# Editing an antibody Fv against a glutaredoxin family protein

The target is a glutaredoxin family protein from Gammaproteobacteria.

Target sequence (residues named without a prefix): MKALQLMVREGCHLCDEFEDLLEHHPLGSQFELERVVINNRADLEALYGTKVPVLLGESSEICHYFIDQKALKEYLLSA

Starting Fv (heavy chain H: and light chain L:, each numbered sequentially): VH: EVQLVESGGGLVQPGGSLRLSCAASEFIFDDDFMSWVRQAPGKGLEWVSVIRSPDDKNYADSVKGRFTISRDSSKNTLYLQMNSLRAEDTAVYYCARARGARGFRYWGQGTLVTVSS VL: DIQMTQPPSPLFASVGDRVTITCRASQSIWILLAWYQQKPGKAPKLLIYKASTLQSGVPSRFSGSGSETEFTLTISSLQPDDFATYYCQQLDSGTGTFGQGTKVEIK

Structure prediction before any mutation:
């Protein structure tokens, strides 16, 4: 239903952990996840390079570094 | 094998300041979070602070505004600057290392901070 | 902050007993929970993470279960080395609050 983006860097263990948690998330049927690799993308490196992994909703950041169950659930329940 | 060694604990009066250090035996700060966890005598564990980068730090409400976590990558050292100390800050302070949701795998031996007049 | 609640301490048990220790979160944390063992004068030792994943080197008599708000650490057959205090910790949203601890003492 809702589209989410996960900004990641290749070789980032925290990113891998975060992606695995989202892949197996109990609310996974309520979102589609696009994995966006920021390596060698100057625009994305400038915005997210020190913050990866970053979970983005359509208009705002949901959370970064750590999954936030409350923030994710509130986003998915919003209109 | 990672070893963490805390130092800098001691006796300090209320309102005073103290700086804790945690030396890591190996350079491994890139993907891991470093944290301070404290334990008052005879009490349970209390998470204090975590750092991944100079711009990404979190603090427990009980210490926010008084404590500052930092690190010096050139020395493989984590710091906790503690200002405006109170009696309830008396505890053994542990340095710990975690990776994401996997909990704290590595712990130091702890350093005792006593806040008393 | 997410509050983590463990039952009153101590819990008395004998060698060979099946011991269960519970932990409740004030809000859903899915499976983002760890269990630790601590003995007097020592740093905590990680036993279980992600609610049920056994940390390397931890004896298989330890197991974890639960999700959302209710979690259980089980010791299938208590050994002399298992008399200690056990803490749960939530790992949701980059904070790390602990339960109060449950001390397992000899009966």
């Amino acid at each position: 239903m809702k589209a989410l983006q996960l900004m990641v860097r290749e070789g980032c263990h925290l990113c891998d952990e975060f992606e695995d948690l989202l892949e197996h998330h109990p609310l996974g049927s309520q979102f589609e996840l696009e994995r966006v690799v920021i390596n060698n993308r100057a625009d994305l490196e400038a915005l997210y390079g020190t913050k990866v992994p970053v979970l983005l909703g359509e208009s705002s950041e949901i959370c970064h570094y750590f999954i936030d169950q409350k923030a994710l659930k509130e986003y998915l329940l919003s209109a | 094998e990672v070893q963490l060694v805390e130092s800098g604990g001691g006796l300090v009066q209320p309102g005073g300041s103290l700086r804790l250090s945690c030396a890591a035996s190996e350079f491994i700060f890139d993907d891991d979070f470093m944290s301070w966890v404290r334990q008052a005598p005879g009490k349970g564990l209390e998470w204090v602070s975590v750092i991944r980068s100079p711009d990404d730090k979190n603090y427990a409400d009980s210490v926010k505004g008084r404590f500052t976590i930092s690190r010096d990558s050139s020395k493989n050292t984590l710091y906790l600057q503690m200002n405006s100390l109170r009696a309830e800050d008396t505890a053994v302070y542990y340095c710990a290392r975690a990776r994401g949701a996997r909990g704290f795998r590595y712990w130091g031996q702890g350093t005792l901070v006593t806040v008393s007049s | 902050d997410i509050q983590m609640t463990q039952p009153p301490s101590p819990l008395f048990a004998s060698v060979g007993d099946r011991v269960t220790i519970t932990c409740r979160a004030s809000q859903s944390i899915w499976i983002l929970l760890a269990w630790y063992q601590q003995k007097p004068g020592k740093a905590p030792k990680l036993l279980i993470y992600k609610a049920s994943t056994l940390q390397s080197g931890v004896p298989s008599r330890f197991s974890g279960s639960g999700s959302e708000t209710e979690f259980t650490l089980t010791i299938s057959s208590l050994q002399p080395d298992d008399f200690a205090t056990y803490y749960c910790q939530q790992l949701d949203s980059g904070t790390g609050t602990f339960g109060q601890g449950t001390k397992v003492e000899i009966k």

All structures here are predicted, and each edit's effect on binding is computed from them rather than measured.

1. What does H:F33→T do in CDR-H1? It ranks worse than the starting design, which remains the baseline, meaning the best design so far. A small polar side chain replaces an aromatic ring, but neither design is placed reliably on the target, so contacts cannot explain the result.

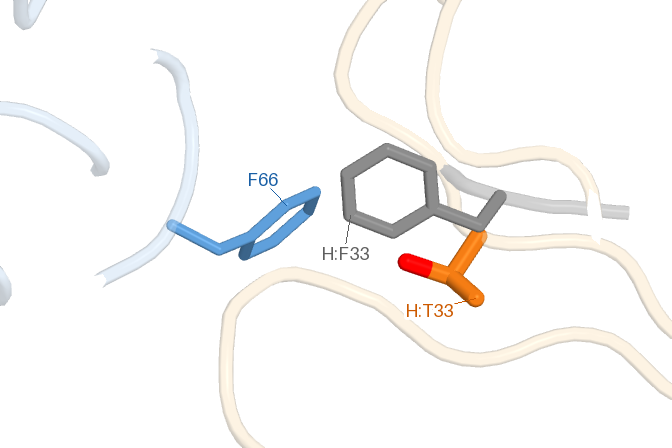
H:F33→T near F66, with the old binder overlaid on the new pose, the old side chain gray, the new one orange and target residues blue. Only one of the repeated predictions is pictured each time, with dashes for its possible hydrogen bonds; a bond that most other predictions lack is treated as absent in the text.

2. How do H:D31→Y and L:S28→R fare together? Computed binding goes down, and both edits are dropped. They remove an acid from CDR-H1 and add a positive charge to CDR-L1, but the pose stays uncertain and neither can be singled out.

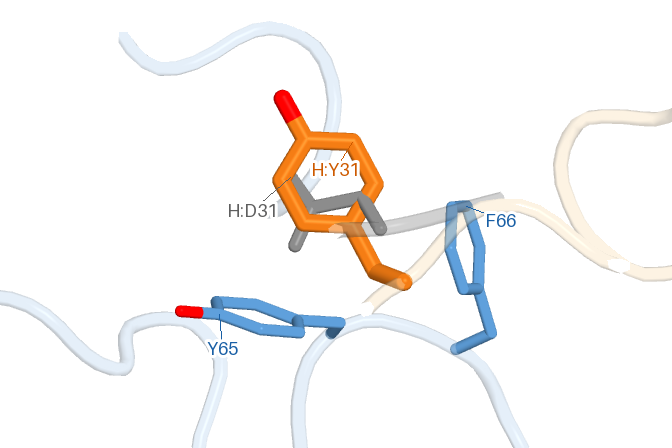
H:D31→Y near Y65 and F66, with the old binder overlaid on the new pose.

3. What happens with L:D92→E in CDR-L3? Predicted affinity is lower, so the aspartate stays. Glutamate carries the same charge on a longer arm, and there is still no dependable pose to show why that matters.

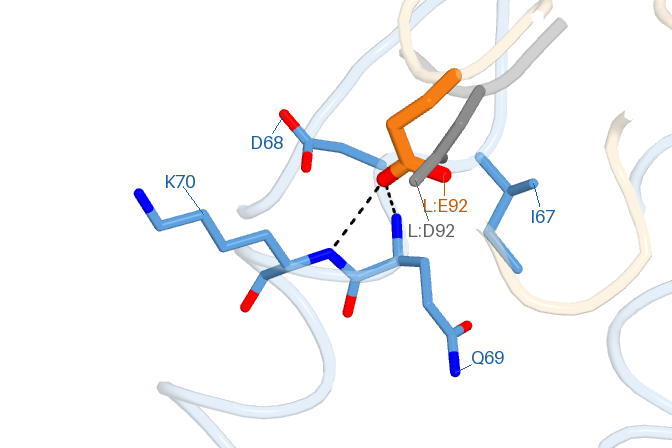
L:D92→E beside I67, D68, Q69 and K70.

4. What follows from L:W30→Y in CDR-L1? The design ranks better and becomes the baseline. A defined pose emerges, in which L:Y30 hydrogen-bonds to the backbone of L21 and H24 and nestles against L21, H25, P26, I67 and Q69. Tyrosine seems to suit this site because its ring covers nonpolar surface while its hydroxyl reaches the main chain, a fit the bulkier tryptophan may be unable to achieve.

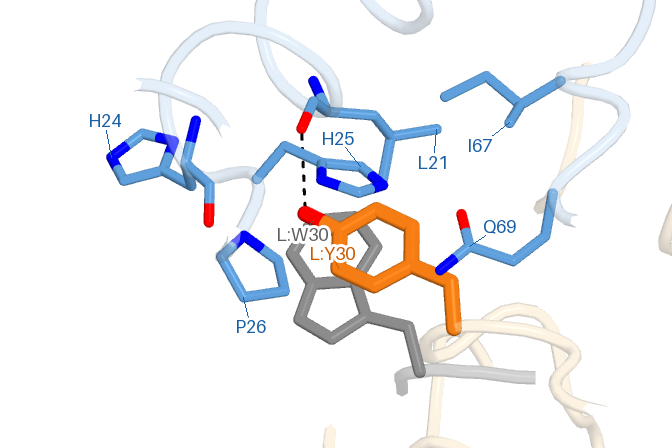
L:W30→Y among L21, H24, H25, P26, I67 and Q69.

5. How does L:Y30→F compare? It ranks far worse, and tyrosine is kept. Phenylalanine retains the ring but cannot make the hydrogen bonds to the L21 and H24 backbone, and the pose becomes uncertain. Since only the hydroxyl is removed, this step suggests that those bonds help anchor the binder.

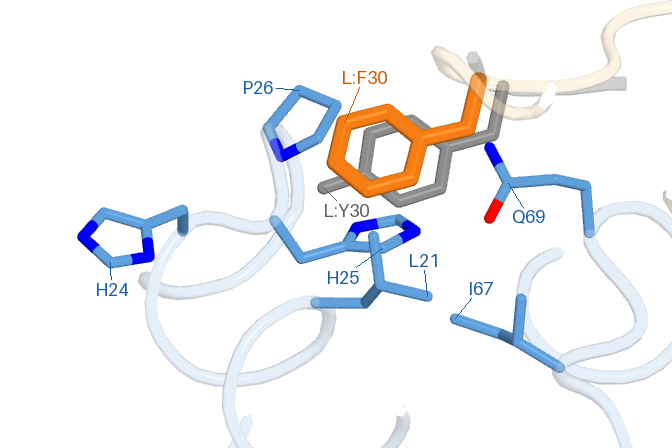
L:Y30→F among L21, H24, H25, P26, I67 and Q69.

6. What if H:G100→A accompanies L:Y30→F? The pair is predicted to be strongly deleterious and is set aside. In the baseline, H:G100 of CDR-H3 only grazes L14; the variant has no reliable placement. The missing tyrosine hydroxyl could account for the drop, leaving the alanine's own effect unknown.

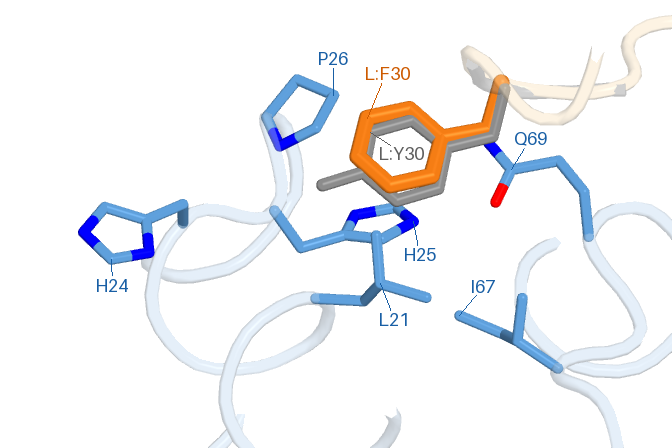
L:Y30→F in the paired variant, with L21, H24, H25, P26, I67 and Q69.

7. What do H:A101→I and L:Q27→R bring? They are predicted to be neutral, and the baseline stands. H:A101 rests against F66, whereas isoleucine contacts E17 and L21, with a hydrogen bond from its backbone to E17. L:R27 lies against K70, which the glutamine only brushes. Elsewhere, L:S28 loses its hydrogen bond to Q69 and L:Y30 its contact with I67, so gains and losses may cancel.

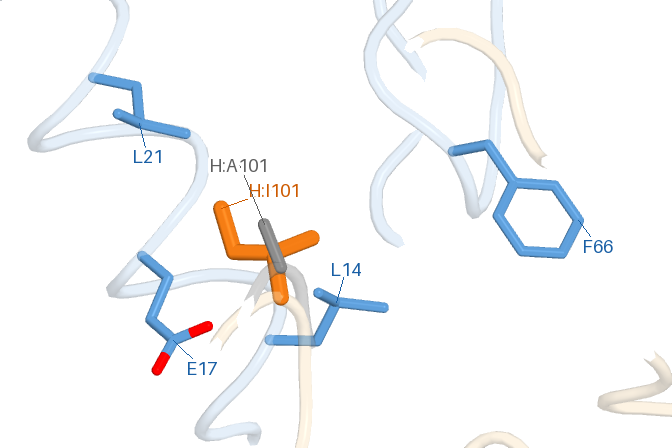
H:A101→I with L14, E17, L21 and F66.

8. Where do H:G100→E and L:Y30→K leave the design? Computed binding falls sharply, and neither edit is kept. No trustworthy pose remains. Lysine gives up both ring and hydroxyl at the site around L21 and P26, while glutamate adds charge where glycine skims the nonpolar L14. Either could contribute.

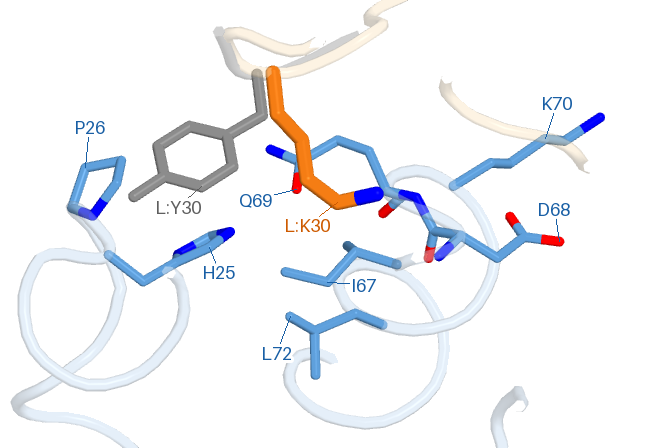
L:Y30→K overlaid on the earlier pose, near H25, P26, I67, D68, Q69, K70 and L72.

9. What is the effect of H:A101→K alone? It is predicted to be very damaging, so alanine stays. The small side chain against F66 becomes long and charged, and the binder is no longer placed with confidence. Because the larger isoleucine is tolerated in step 7, lysine's charge or reach is a likelier cause than added bulk alone.

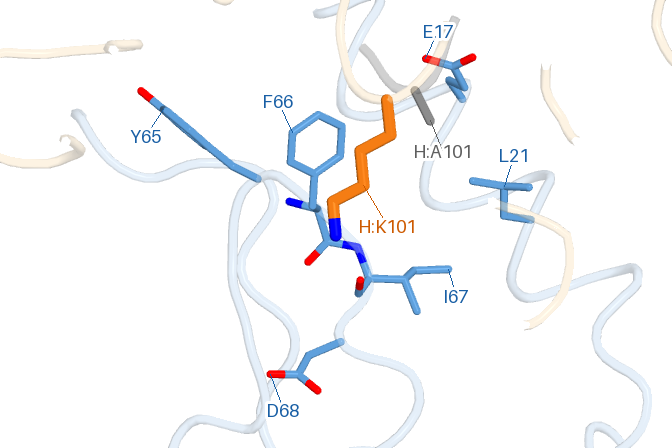
H:A101→K overlaid on the earlier pose, near E17, L21, Y65, F66, I67 and D68.

10. How does the design respond to H:G100→S with L:D92→F? Predicted affinity is much lower, and the pair is discarded. Although L:D92 sits close to the like-charged D68, it contacts D68 and Q69 and hydrogen-bonds to the Q69 backbone. Phenylalanine removes the repulsion but cannot form that bond, which may be why the pose turns uncertain. The serine near L14 could also be responsible.

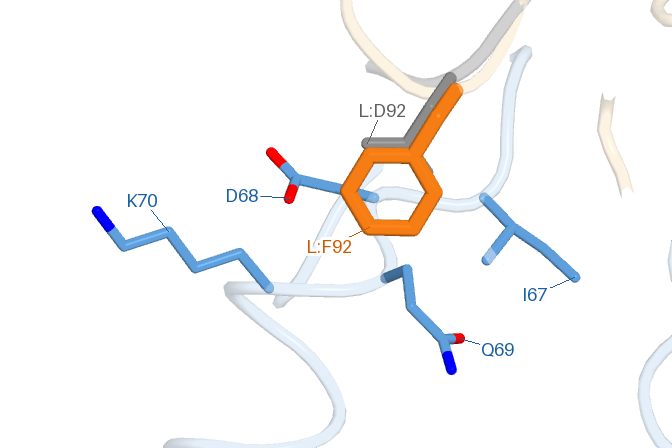
L:D92→F overlaid on the earlier pose, near I67, D68, Q69 and K70.

11. What comes of H:R99→Y with L:Y30→L? The variant ranks far below the baseline and is not retained. Its pose is unresolved. H:R99 has no consistent target contact to lose, so the likelier cause is leucine, which is nonpolar and cannot reproduce the bonds from L:Y30 to the target backbone.

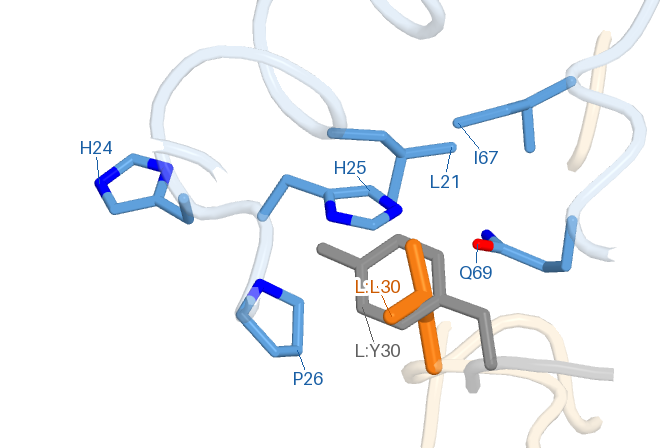
L:Y30→L among L21, H24, H25, P26, I67 and Q69.

12. What does H:D56→T change in CDR-H2? Computed binding goes down, and aspartate remains. H:D56 hydrogen-bonds to the target's H64, whereas the threonine variant lacks a dependable pose. A neutral, branched side chain may substitute poorly for the carboxylate as a hydrogen-bond partner here.

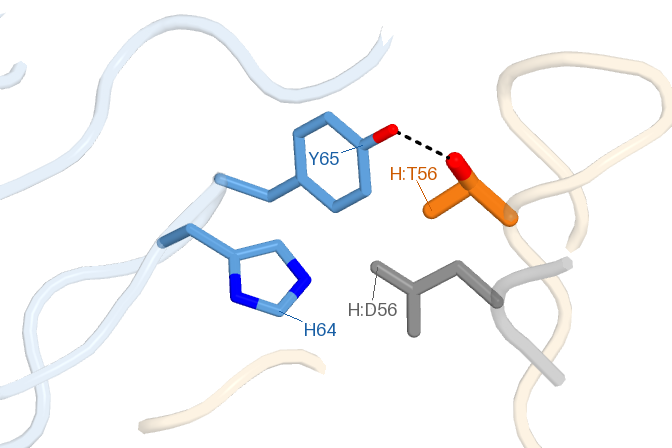
H:D56→T beside the target's H64 and Y65.

13. How do H:R102→S and L:Y30→L perform? Together they are predicted to be highly deleterious, leaving the baseline unchanged. Serine cannot replace the salt bridge from H:R102 to E17, leucine again lacks the tyrosine hydroxyl, and the placement becomes unreliable. This step cannot separate the two losses.

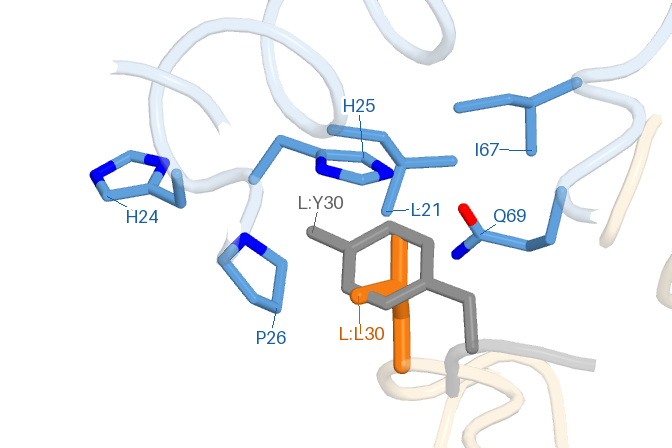
L:Y30→L in this variant, with L21, H24, H25, P26, I67 and Q69.

14. What happens when H:R52→S is paired with L:G96→F? The design ranks far better, and both edits enter the baseline. H:S52 touches Y65, as the arginine does, but with less bulk and no charge. In CDR-L3, L:F96 settles against F66, where glycine makes no lasting contact. L:K50 also gains contact with E17 and L21. Added aromatic packing and less crowding beside Y65 are both plausible reasons, though neither edit is tested alone.

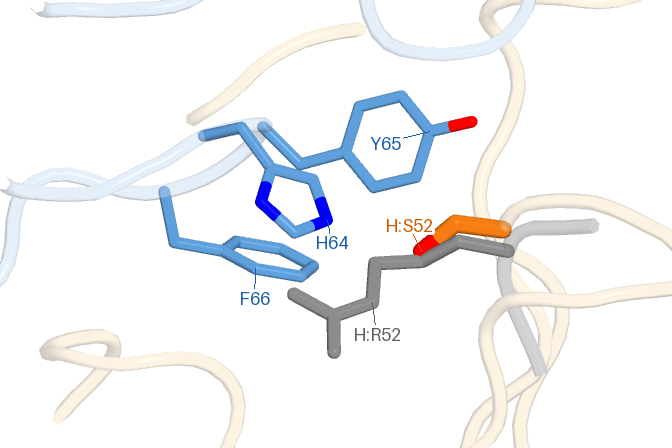
H:R52→S beside the target's H64, Y65 and F66.

15. What about H:P54→S with H:R105→D? Predicted affinity is higher, and both are carried forward. Unlike the proline, H:S54 consistently meets T50 and hydrogen-bonds to its backbone. H:D31 gains a bond to the L14 backbone, H:D56 switches its bond from H64 to Y65, and the H:A101 backbone loses one to E17. The serine hydroxyl offers the most direct explanation. Neither H:R105 nor H:D105 steadily touches the target, but an indirect contribution is possible.

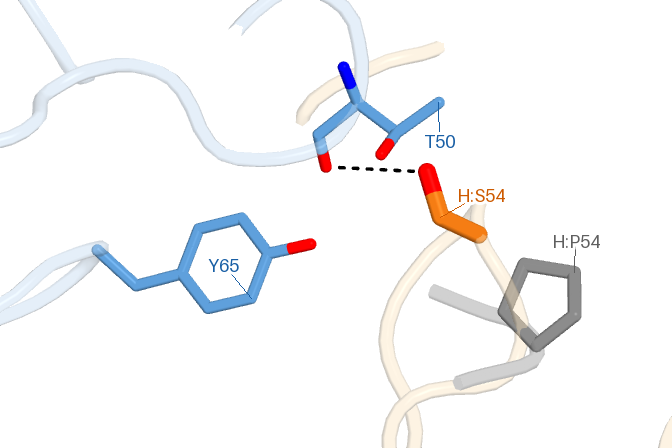
H:P54→S with T50 and Y65.

16. What results from H:K57→T and H:R99→D? Computed binding is about the same, so neither is adopted. H:K57 and its replacement both lack a stable contact. H:R99 only brushes H13, and the aspartate brushes H13 and E17. A new salt bridge from L:E68 to K73 and contact between L:Y30 and I67 may offset the lost bond from H:D31 to the L14 backbone. Positive charge at these peripheral positions appears dispensable.

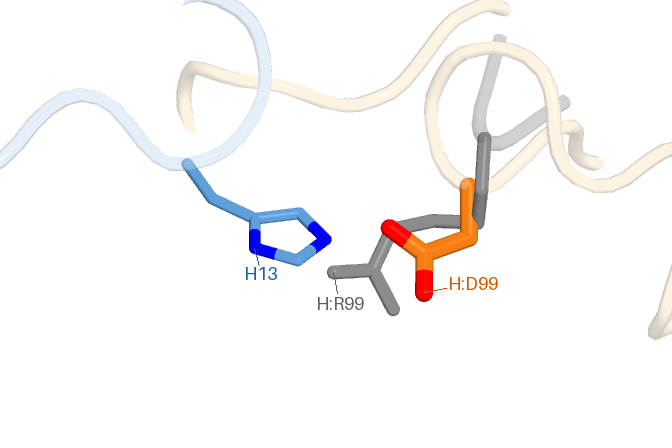
H:R99→D beside the target's H13.

17. How do L:L32→M and L:G94→W play out? They are predicted to be tolerated, with no clear gain, and the baseline holds. Methionine keeps the leucine's contact with L21 but gives up I67. Tryptophan lies against Y65 and F66, where glycine scarcely reaches F66. L:Y30 picks up I67, and L:E68 gains a hydrogen bond to Q69 and a salt bridge to K73. The contacts do not explain why these additions bring no advantage.

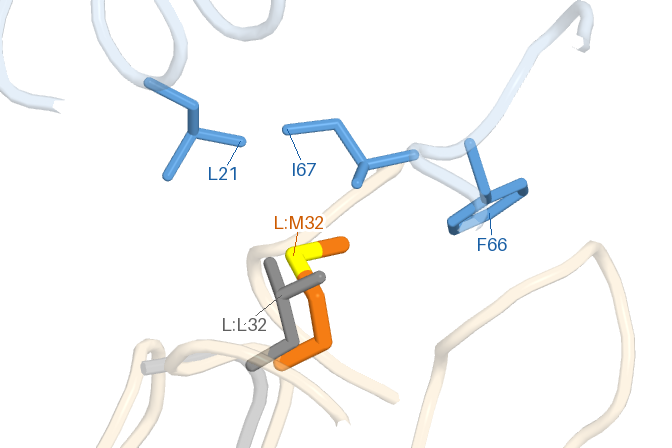
L:L32→M with L21, F66 and I67.

18. What do L:I29→M and L:S93→A do? The pair ranks worse and is left out. Methionine grazes Q69 just as isoleucine does, and alanine preserves the serine's contact with D68 and its main-chain hydrogen bond to the I67 backbone. L:L32 and L:D92 even gain contact with Q69, and L:K50 forms a salt bridge with D20. Nothing in these contacts accounts for the decline.

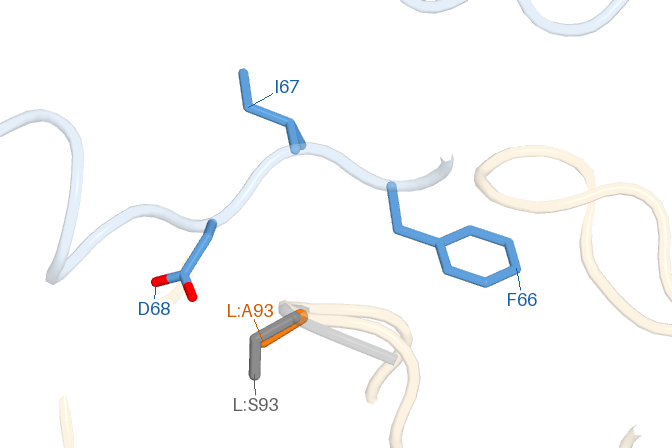
L:S93→A with F66, I67 and D68.

The best design overall comes from step 15 and carries L:W30→Y, H:R52→S, L:G96→F, H:P54→S and H:R105→D. It ranks far better than the start, and its interface is predicted with confidence.

Final sequence: VH: EVQLVESGGGLVQPGGSLRLSCAASEFIFDDDFMSWVRQAPGKGLEWVSVISSSDDKNYADSVKGRFTISRDSSKNTLYLQMNSLRAEDTAVYYCARARGARGFDYWGQGTLVTVSS VL: DIQMTQPPSPLFASVGDRVTITCRASQSIYILLAWYQQKPGKAPKLLIYKASTLQSGVPSRFSGSGSETEFTLTISSLQPDDFATYYCQQLDSGTFTFGQGTKVEIK

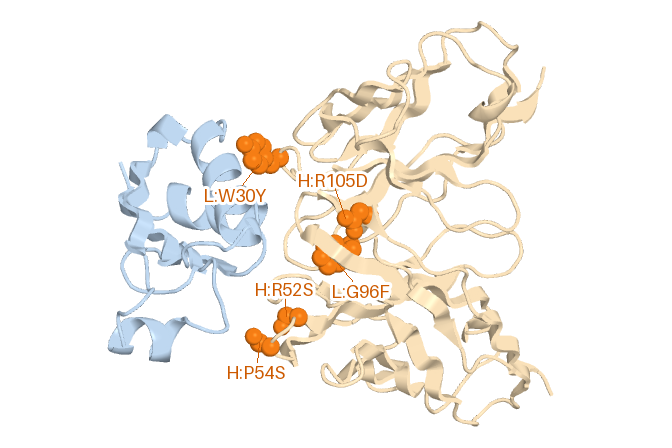
The final complex, with the target pale blue, the binder pale orange and side chains that differ from the start as orange spheres.

Against this target, the predictions most clearly favor L:Y30, whose ring lies against L21, H25, P26 and Q69 while its hydroxyl bonds to the L21 and H24 backbone. They also favor nonpolar cover, with aromatic H:F33 over L14, Y65 and F66, aromatic L:F96 against F66, and aliphatic L:I31 and L:L32 against L21. In CDR-H2, the preferred design has small polar side chains, H:S52 by Y65 and H:S54 by T50.

Polar partners complete the modelled interface. H:D31 bonds to the H13 and L14 backbone, H:D56 to Y65, L:S28 to Q69, L:D92 to the Q69 backbone, and the L:S93 main chain to that of I67. The basic H:R102 and L:K50 pair with E17.

The predictions argue against replacing L:Y30, putting lysine at H:101, or putting threonine at H:33 or H:56. They also suggest caution in changing L:D92, despite its acidic neighbor. Extra contacts alone do not ensure higher predicted affinity: the favored binder combines nonpolar packing with well-placed hydrogen bonds to the target's backbone.